# Antibody substitutions at the surface of a DUF4065 protein

A phenylalanine on a target helix, ringed by antibody side chains, is the most distinctive residue of this site. The target is a DUF4065 domain-containing protein from Lactobacillaceae, and the binder is an antibody Fv. All structures and effects below come from computational prediction, and real binding may differ.

Target: MSMNELSQHILAVGSESKLAVTNLALQKVMYFSIRKYLKEHDPDEFIEEVYDTPFQTWQYGPVVPEIYFKFSVFGSMPIANLGKYKNQYAVFDDEIKKLLQENVFDLVGRSHQQSFWQKNRADGKNIDACYNLSNISDD

Starting Fv: VH: QVQLQQSGPGLVKPSQTLSLTCAISGDSISSSYIFWNWIRQSPSRGLEWLGRIVISSKVYNDYALSVKSRITINPDTSKNQFSLQLNSVTPEDTAVYYCARSRPQLDDPFDIWGQGTLVTVSS VL: DIQMTQSPSSLSASVGDRVTITCRASQTILFDLAWYQQKPGKAPKLLIYAASTLQSGVPSRFSGSGSGTDFTLTISSLQPEDFATYYCQQALIGITFGQGTKVEIK

Backbone model:
């Protein structure tokens, strides 16, 4: 299980639901899907194995850098990749569909309200601090 | 202090390939989370972003749609440099070409620029 | 692509004047806006990013404001070295620049 596999799953859910997925939307949907899971479950072996590479505190909220760079070829356009659905991630499906229908800039704003992002972006000096699972679930 | 030093020919014939190099000092082309960009400026088009690369687990690229079919940007990690190649040039490609650094964590401001290279496309 | 339209295209001002330059995006870019200064024969120089964050080493007489579609660069008291062309730039949806505003000696 991995963040890369979760990203592929999100693309597949988006494709099946006929919902466009941009690089920015992908990052926010990954973040808020994991956050909802952590609000509803104690951290477990499943989510710890999924979270193999951290989000960082970027200008437009939490971002997994390697996944962002992988899809940078699309710029701001919808990602053309169809993704790969895996039943292991089906627990995220309802939240993924909900989040993909929200305004991505409202999701960015929501992520900015969390103290971990605000604390690390203060002074503009800690612009890539890594989230741990408790940081994602806090507030 | 980070500096970008450009080199390459200032005259290119139509239908040929424009080729420029940007040498990096005071930083590494492999530095985490840094985009290395090419931008050009002409009287008719103003400032125009052409493309960028980042070196992470592999080389990732992003090219402007207007030049995507003709452009290649490659790193040379052993020389701490990156290049621009623009194929099949026309007089419309006459411009001052700049390399520039940007940091995606800051939403991509171009904080360091090369000195600029005037490239004229003419017979 | 997002069009970035600057106003005015040029202006004449005296040393000590307050100068205001505007940049309008064809659709919302939130706060993803940078301002650059360019002098003849030189590369652009970053002044402001994220609409209002002053780049290190840039004099405090420069300030930026705005969000959404309407953004402003202000020079509170114009100095002789501030006569230049100024560009805005967005990077939220692609990367595009304004057409420039030339600030000239009156």
């Amino acid at each position: 299980m991995s963040m890369n596999e979760l990203s592929q799953h999100i693309l597949a859910v988006g494709s099946e639901s006929k919902l466009a997925v941009t690089n920015l939307a992908l990052q926010k949907v990954m973040y808020f899907s994991i956050r909802k899971y952590l609000k509803e479950h104690d951290p477990d072996e499943f989510i710890e194995e999924v979270y193999d590479t951290p989000f960082q505190t970027w200008q437009y909220g939490p971002v997994v850098p390697e996944i962002y760079f992988k899809f940078s070829v699309f710029g701001s356009m919808p990602i053309a990749n169809l993704g790969k659905y895996k039943n292991q991630y089906a627990v995220f499906d309802d939240e993924i569909k909900k989040l993909l229908q929200e305004n991505v800039f409202d999701l960015v704003g929501r992520s900015h309200q969390q103290s971990f992002w605000q604390k690390n972006r203060a002074d503009g000096k800690n612009i890539d601090a890594c989230y741990n699972l408790s940081n994602i679930s806090d507030d | 202090q980070v500096q970008l030093q450009q080199s390459g020919p200032g005259l290119v014939k139509p239908s040929q390939t424009l080729s420029l190099t940007c040498a990096i000092s005071g930083d590494s082309i492999s530095s985490s989370y840094i985009f290395w960009n090419w931008i050009r400026q002409s009287p008719s088009r103003g400032l125009e972003w052409l493309g960028r690369i980042v070196i992470s687990s592999k080389v990732y690229n992003d090219y402007a749609l207007s030049v995507k079919s003709r452009i290649t940007i490659n790193p040379d990690t052993s020389k701490n440099q990156f290049s621009l190649q623009l194929n099949s040039v026309t007089p419309e490609d006459t411009a001052v070409y700049y390399c520039a650094r940007s940091r995606p964590q800051l939403d991509d401001p171009f904080d360091i620029w090369g000195q600029g290279t005037l490239v004229t496309v003419s017979s | 692509d997002i069009q970035m339209t600057q106003s005015p295209s040029s202006l004449s001002a005296s040393v000590g004047d307050r100068v205001t330059i505007t940049c309008r995006a064809s659709q919302t870019i939130l706060f993803d806006l940078a301002w650059y200064q360019q002098k003849p024969g030189k590369a652009p120089k970053l002044l402001i990013y994220a609409a209002s964050t002053l780049q290190s080493g840039v004099p405090s007489r420069f300030s930026g404001s705005g969000s959404g579609t309407d953004f402003t660069l202000t020079i509170s008291s114009l100095q002789p070295e501030d006569f230049a062309t100024y560009y805005c730039q967005q990077a939220l949806i692609g990367i595009t620049f304004g057409q420039g505003t030339k600030v000239e000696i009156k």

Residues are numbered sequentially along each chain. In the starting design, the first current lead, that phenylalanine, target Phe69, meets all three heavy-chain CDRs. Heavy Ser56, Ser57 and Tyr60 hydrogen-bond to nearby target Glu66. CDR-H3 lies along the target loop bearing Trp58 and Gln59, while the light chain covers target Tyr60 and Phe105.

## Variant 1

Heavy Ser56Asp with light Ile93Thr is expected to reduce affinity. In CDR-H2, Asp56 still touches target Phe69 but loses serine's hydrogen bond to Glu66, and heavy Ser57 and Tyr60 lose theirs too. Repulsion between neighboring carboxylates is a plausible cause. Light Thr93 retains the contact with target Ser76.

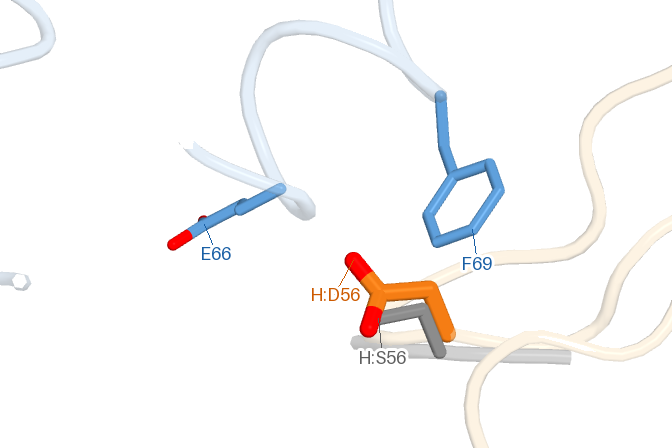
Heavy Ser56Asp near target Glu66 and Phe69, with the old side chain gray, the new one orange and target residues blue. Throughout, dashed lines are the polar contacts of just the one model drawn; the text counts only contacts that most of the models share.

## Variant 2

Combining heavy Val54Ile, Gln105Tyr and Asp107Asn is expected to reduce affinity sharply. No reliable binding arrangement emerges. In the current lead, Val54 touches target Phe69, Asp107 meets Gln59 and Tyr60, and Gln105 fits against Trp58 and Ile127 while making backbone hydrogen bonds with Gln59 and Arg121. A rigid ring may fit poorly there, although its effect is not isolated.

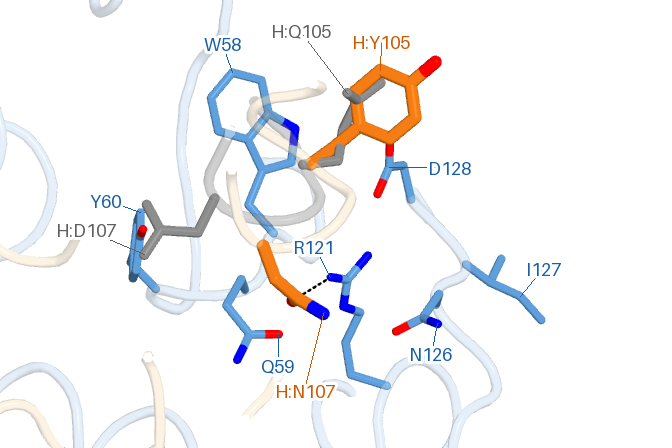
Heavy Gln105Tyr and Asp107Asn with target Trp58, Gln59, Tyr60, Arg121 and Ile127.

## Variant 3

With heavy Val54Ser, heavy Tyr60Thr and light Leu30Val, a large reduction in affinity is expected. The model cannot place this Fv with confidence. Each substitution shrinks a side chain, which could leave gaps at target Phe69, along the Glu66–Lys70 stretch, and where light Leu30 covered target Tyr60 and Phe105.

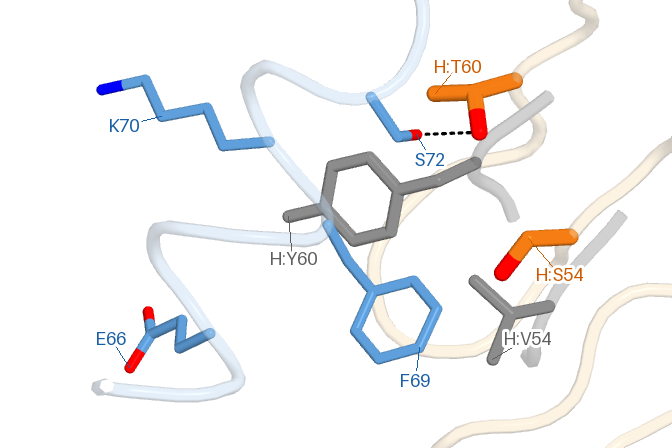
Heavy Tyr60Thr and Val54Ser beside target Glu66, Phe69, Lys70 and Ser72.

## Variant 4

Heavy Ser56Val, heavy Tyr60Lys and light Leu92Phe are together expected to reduce affinity greatly. The docking is uncertain. Valine lacks the hydroxyl that bonded to target Glu66, and lysine, though complementary in charge, offers no ring to Phe69. Light Phe92 adds bulk where leucine met target Tyr60 and Phe105.

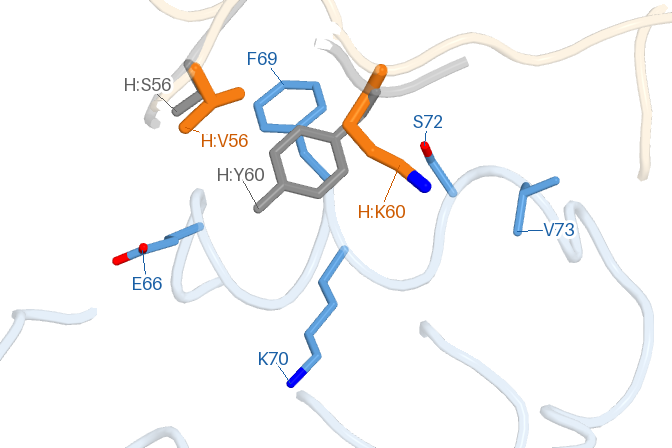
Heavy Tyr60Lys and Ser56Val near target Glu66, Phe69 and Lys70.

## Variant 5

For heavy Pro104Lys plus Leu106Phe, the expected reduction in affinity is large. No dependable complex is obtained. Pro104 rests against target Trp58 and Phe69, so lysine may both loosen CDR-H3 and bring charge into an aromatic patch. Phe106 enlarges the side chain facing target Ile127.

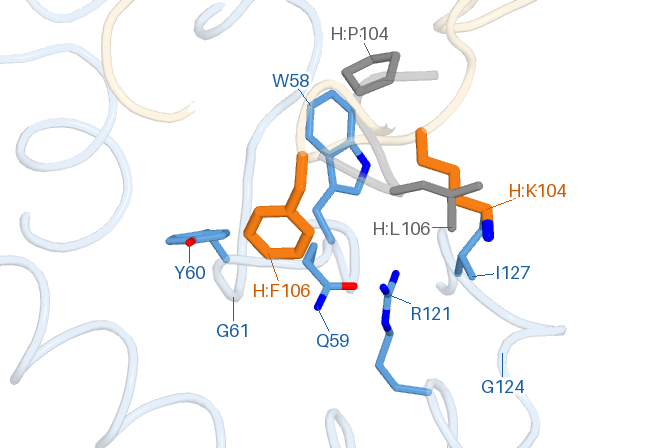
Heavy Leu106Phe and Pro104Lys, overlaid on the earlier pose, near target Trp58, Arg121 and Ile127.

## Variant 6

Pairing heavy Phe35Leu with light Leu92Phe is expected to reduce affinity substantially. In CDR-H1, Leu35 keeps target Phe69 but no longer reaches Tyr68. In CDR-L3, Phe92 leaves target Tyr60 and Phe105 for Ser76, with which it forms a backbone hydrogen bond. Light Ile29 also loses its backbone bond to target Tyr60. The new contact apparently cannot replace the lost packing against aromatic rings.

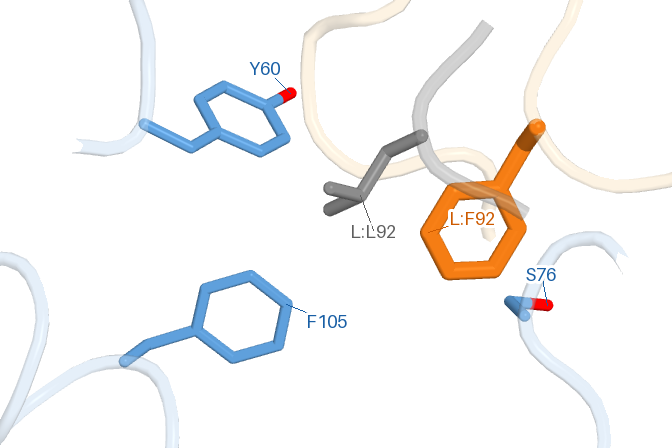
Light Leu92Phe with target Tyr60, Ser76 and Phe105.

## Variant 7

Heavy Leu106Ile with light Phe31Asp is expected to enhance affinity greatly. Ile106 preserves the contact with target Ile127. In CDR-L1, Asp31 trades phenylalanine's packing against target Gln59, Tyr60 and His112 for a hydrogen bond to Gln59. Heavy Lys68 gains a bond to the backbone of target Val73, while light Ile29 loses its bond to target Tyr60. A small acceptor may suit the glutamine amide better than a ring, but either substitution could contribute. Both enter the current lead.

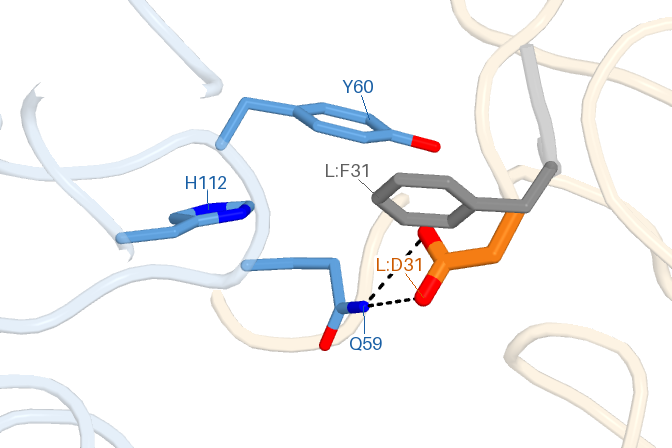
Light Phe31Asp beside target Gln59, Tyr60 and His112.

## Variant 8

Introducing heavy Tyr60His, light Leu30Met and light Asp31Arg is expected to reduce affinity markedly. His60 still hydrogen-bonds to target Glu66 and touches Phe69, but loses packing against Glu66 and Lys70. Met30 gives up target Val108. Arg31 loses the Gln59 bond and only grazes target Tyr60, consistent with a preference for a short acceptor. Heavy Asp62 gains bonds to target Ser72 and Val73, but heavy Asn61, Lys68 and Asp107 lose theirs to the target.

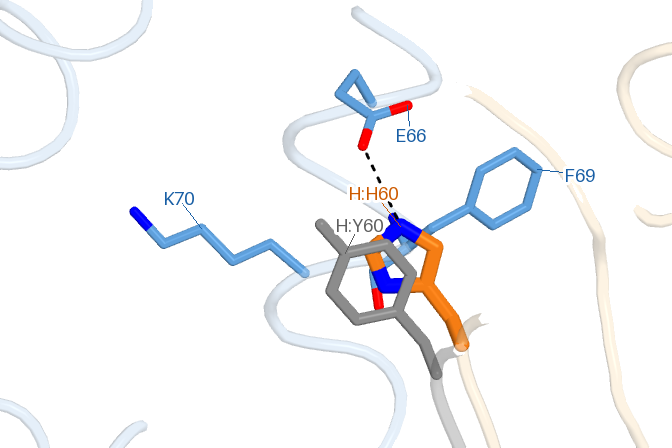
Heavy Tyr60His with target Glu66, Phe69 and Lys70.

## Variant 9

Heavy Phe35Leu, Ser57Asn and Ile106Leu bring a large expected reduction in affinity. The model finds no convincing orientation. Leu35 removes a ring from target Tyr68 and Phe69, and Asn57 may disturb serine's bonding to Glu66. Leu106 already contacted target Ile127 in the starting design, so it is unlikely to explain the lost pose alone.

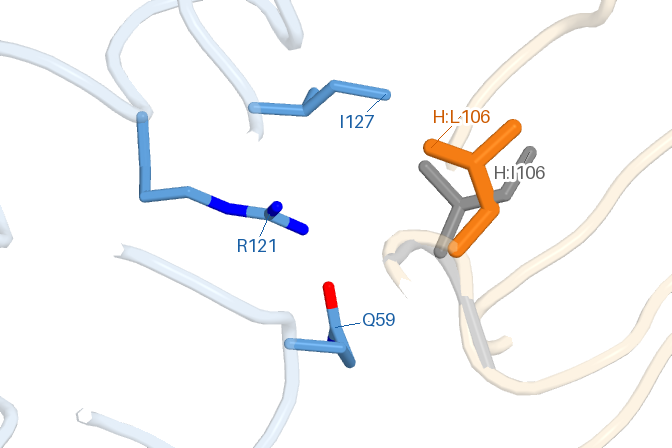
Heavy Ile106Leu near target Gln59, Arg121 and Ile127.

## Variant 10

When heavy Tyr33Leu, heavy Arg52Lys and light Leu30Gln are combined, affinity is expected to be much reduced. The Fv's position becomes unreliable. Tyr33 hydrogen-bonds to target Gln56 and lies against Pro65 and Phe69, a dual role leucine cannot fill. Gln30 adds polarity at a hydrophobic contact, whereas Arg52 had only brushed target Tyr68.

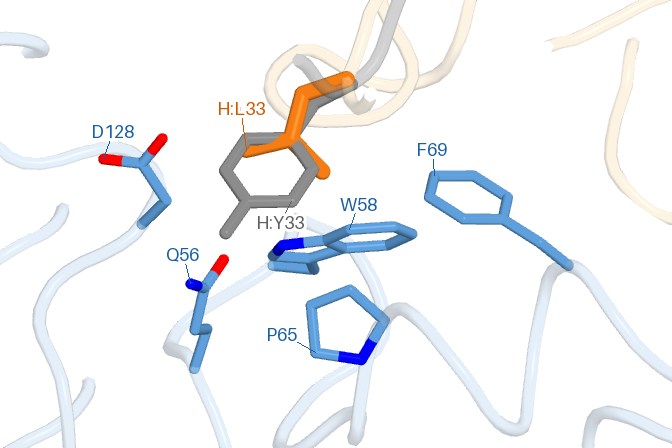
Heavy Tyr33Leu, overlaid on the earlier pose, with target Gln56, Trp58, Pro65 and Phe69.

## Variant 11

Heavy Tyr60Phe with light Leu30Ile is expected to reduce affinity. Phe60 keeps tyrosine's packing but cannot hydrogen-bond to target Glu66. Ile30 retains target Phe105 while losing Tyr60 and Val108. Heavy-chain bonds to target Val73 also disappear, although heavy Asp62 gains one to Ser72. The missing hydroxyl and the altered branching may both matter.

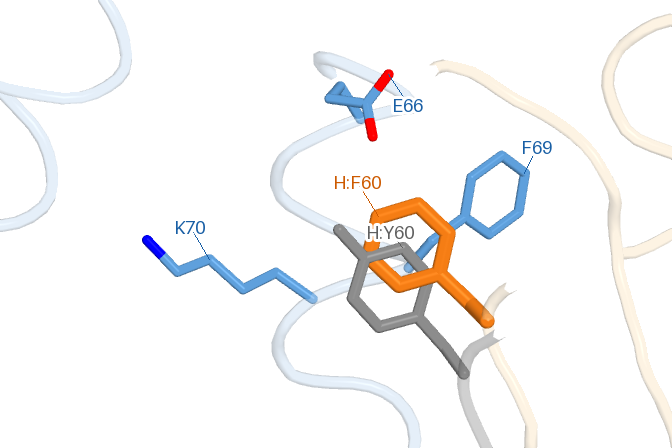
Heavy Tyr60Phe against target Glu66, Phe69 and Lys70.

## Variant 12

Heavy Tyr60Gln and light Leu30Gly are expected to reduce affinity steeply. No trustworthy pose remains. Glutamine could bond to target Glu66 but has no ring for Phe69, and glycine removes the side chain that covered target Tyr60, Phe105 and Val108.

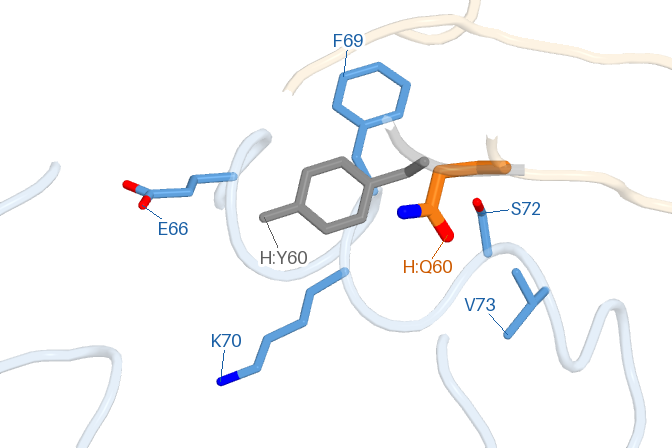
Heavy Tyr60Gln near target Glu66, Phe69, Lys70 and Val73.

## Variant 13

With heavy Val54Ile, heavy Ile106Asp and light Thr28Glu, reduced affinity is expected. Asp106 forms a salt bridge with target Arg121 but abandons Ile127, and Glu28 nearly loses threonine's contact with target Phe105. Ile54 stays on target Phe69, while heavy Phe35 loses Tyr68. The ion pair may not repay the lost nonpolar contact.

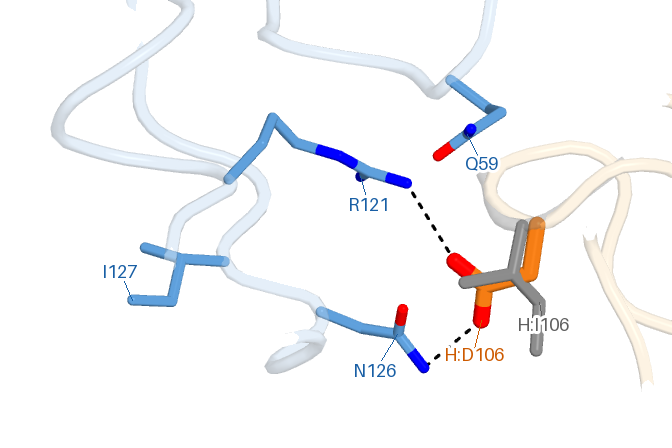
Heavy Ile106Asp with target Gln59, Arg121, Asn126 and Ile127.

## Variant 14

Heavy Phe35Trp, Val54Ile and Ser56Thr are expected to leave affinity essentially unchanged. Trp35 keeps target Phe69 and exchanges Tyr68 for Ser72. Ile54 stays on Phe69, which Thr56 also touches while preserving the Glu66 bond. Heavy Asn61 gains a backbone bond to target Ser72, and heavy Ser57 loses one to Glu66. Gains and losses seem to balance, and the current lead stands.

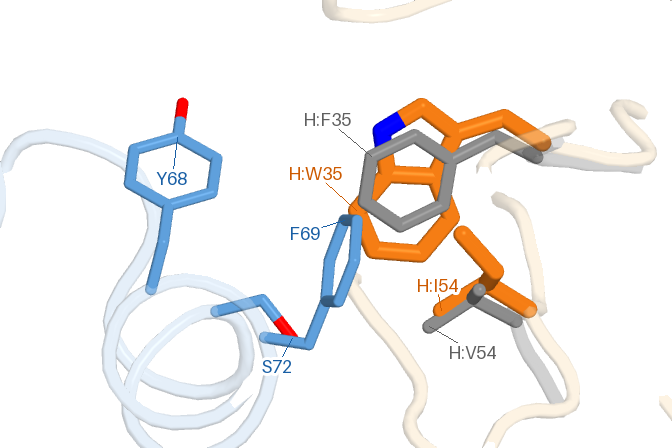
Heavy Phe35Trp and Val54Ile beside target Tyr68, Phe69 and Ser72.

## Variant 15

Heavy Phe35Trp, Lys58Ser and Asp107Gly are expected to enhance affinity. Here Trp35 reaches target Ser72 while keeping both Tyr68 and Phe69. Neither residue at heavy position 58 contacts the target steadily. Gly107 gives up aspartate's bond to target Tyr60 and most of its contact there and at Gln59, and light Ile93 leaves target Ser76. Broader ring contact may help, but tryptophan also appears in neutral variant 14, so the contacts do not fully explain the gain. All three substitutions are carried forward.

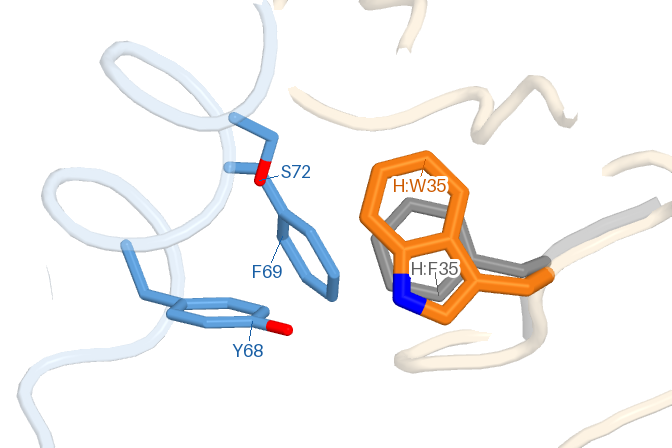
Heavy Phe35Trp with target Tyr68, Phe69 and Ser72.

## Final design and target preferences

Variant 15 is the best design overall, with a confidently modelled interface and far higher expected affinity than the start. It carries heavy Phe35Trp, Lys58Ser, Leu106Ile and Asp107Gly, and light Phe31Asp.

Final Fv: VH: QVQLQQSGPGLVKPSQTLSLTCAISGDSISSSYIWWNWIRQSPSRGLEWLGRIVISSSVYNDYALSVKSRITINPDTSKNQFSLQLNSVTPEDTAVYYCARSRPQIGDPFDIWGQGTLVTVSS VL: DIQMTQSPSSLSASVGDRVTITCRASQTILDDLAWYQQKPGKAPKLLIYAASTLQSGVPSRFSGSGSGTDFTLTISSLQPEDFATYYCQQALIGITFGQGTKVEIK

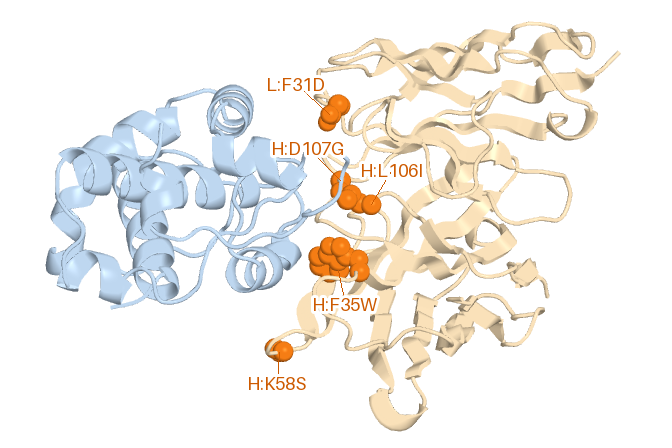
The final complex, with the target pale blue, the binder pale orange and side chains that differ from the start as orange spheres.

Because substitutions came in groups, individual preferences are inferences. The predictions favor enclosing target Phe69 with heavy Tyr33, a large aromatic at heavy 35, valine or isoleucine at heavy 54, and heavy Pro104. At target Glu66, they favor small hydroxyl side chains at heavy 56 and 57, and tyrosine at heavy 60, which supplies both ring and donor. They also favor keeping heavy Gln105 beside target Trp58, an aliphatic residue at heavy 106 for target Ile127, aspartate at light 31 for target Gln59, and leucines at light 30 and 92 over target Tyr60 and Phe105.

The predictions disfavor an acid facing target Glu66, leucine at heavy 35, phenylalanine at light 92, any tested replacement of heavy Tyr60 or light Leu30, and trading hydrophobic packing for charge.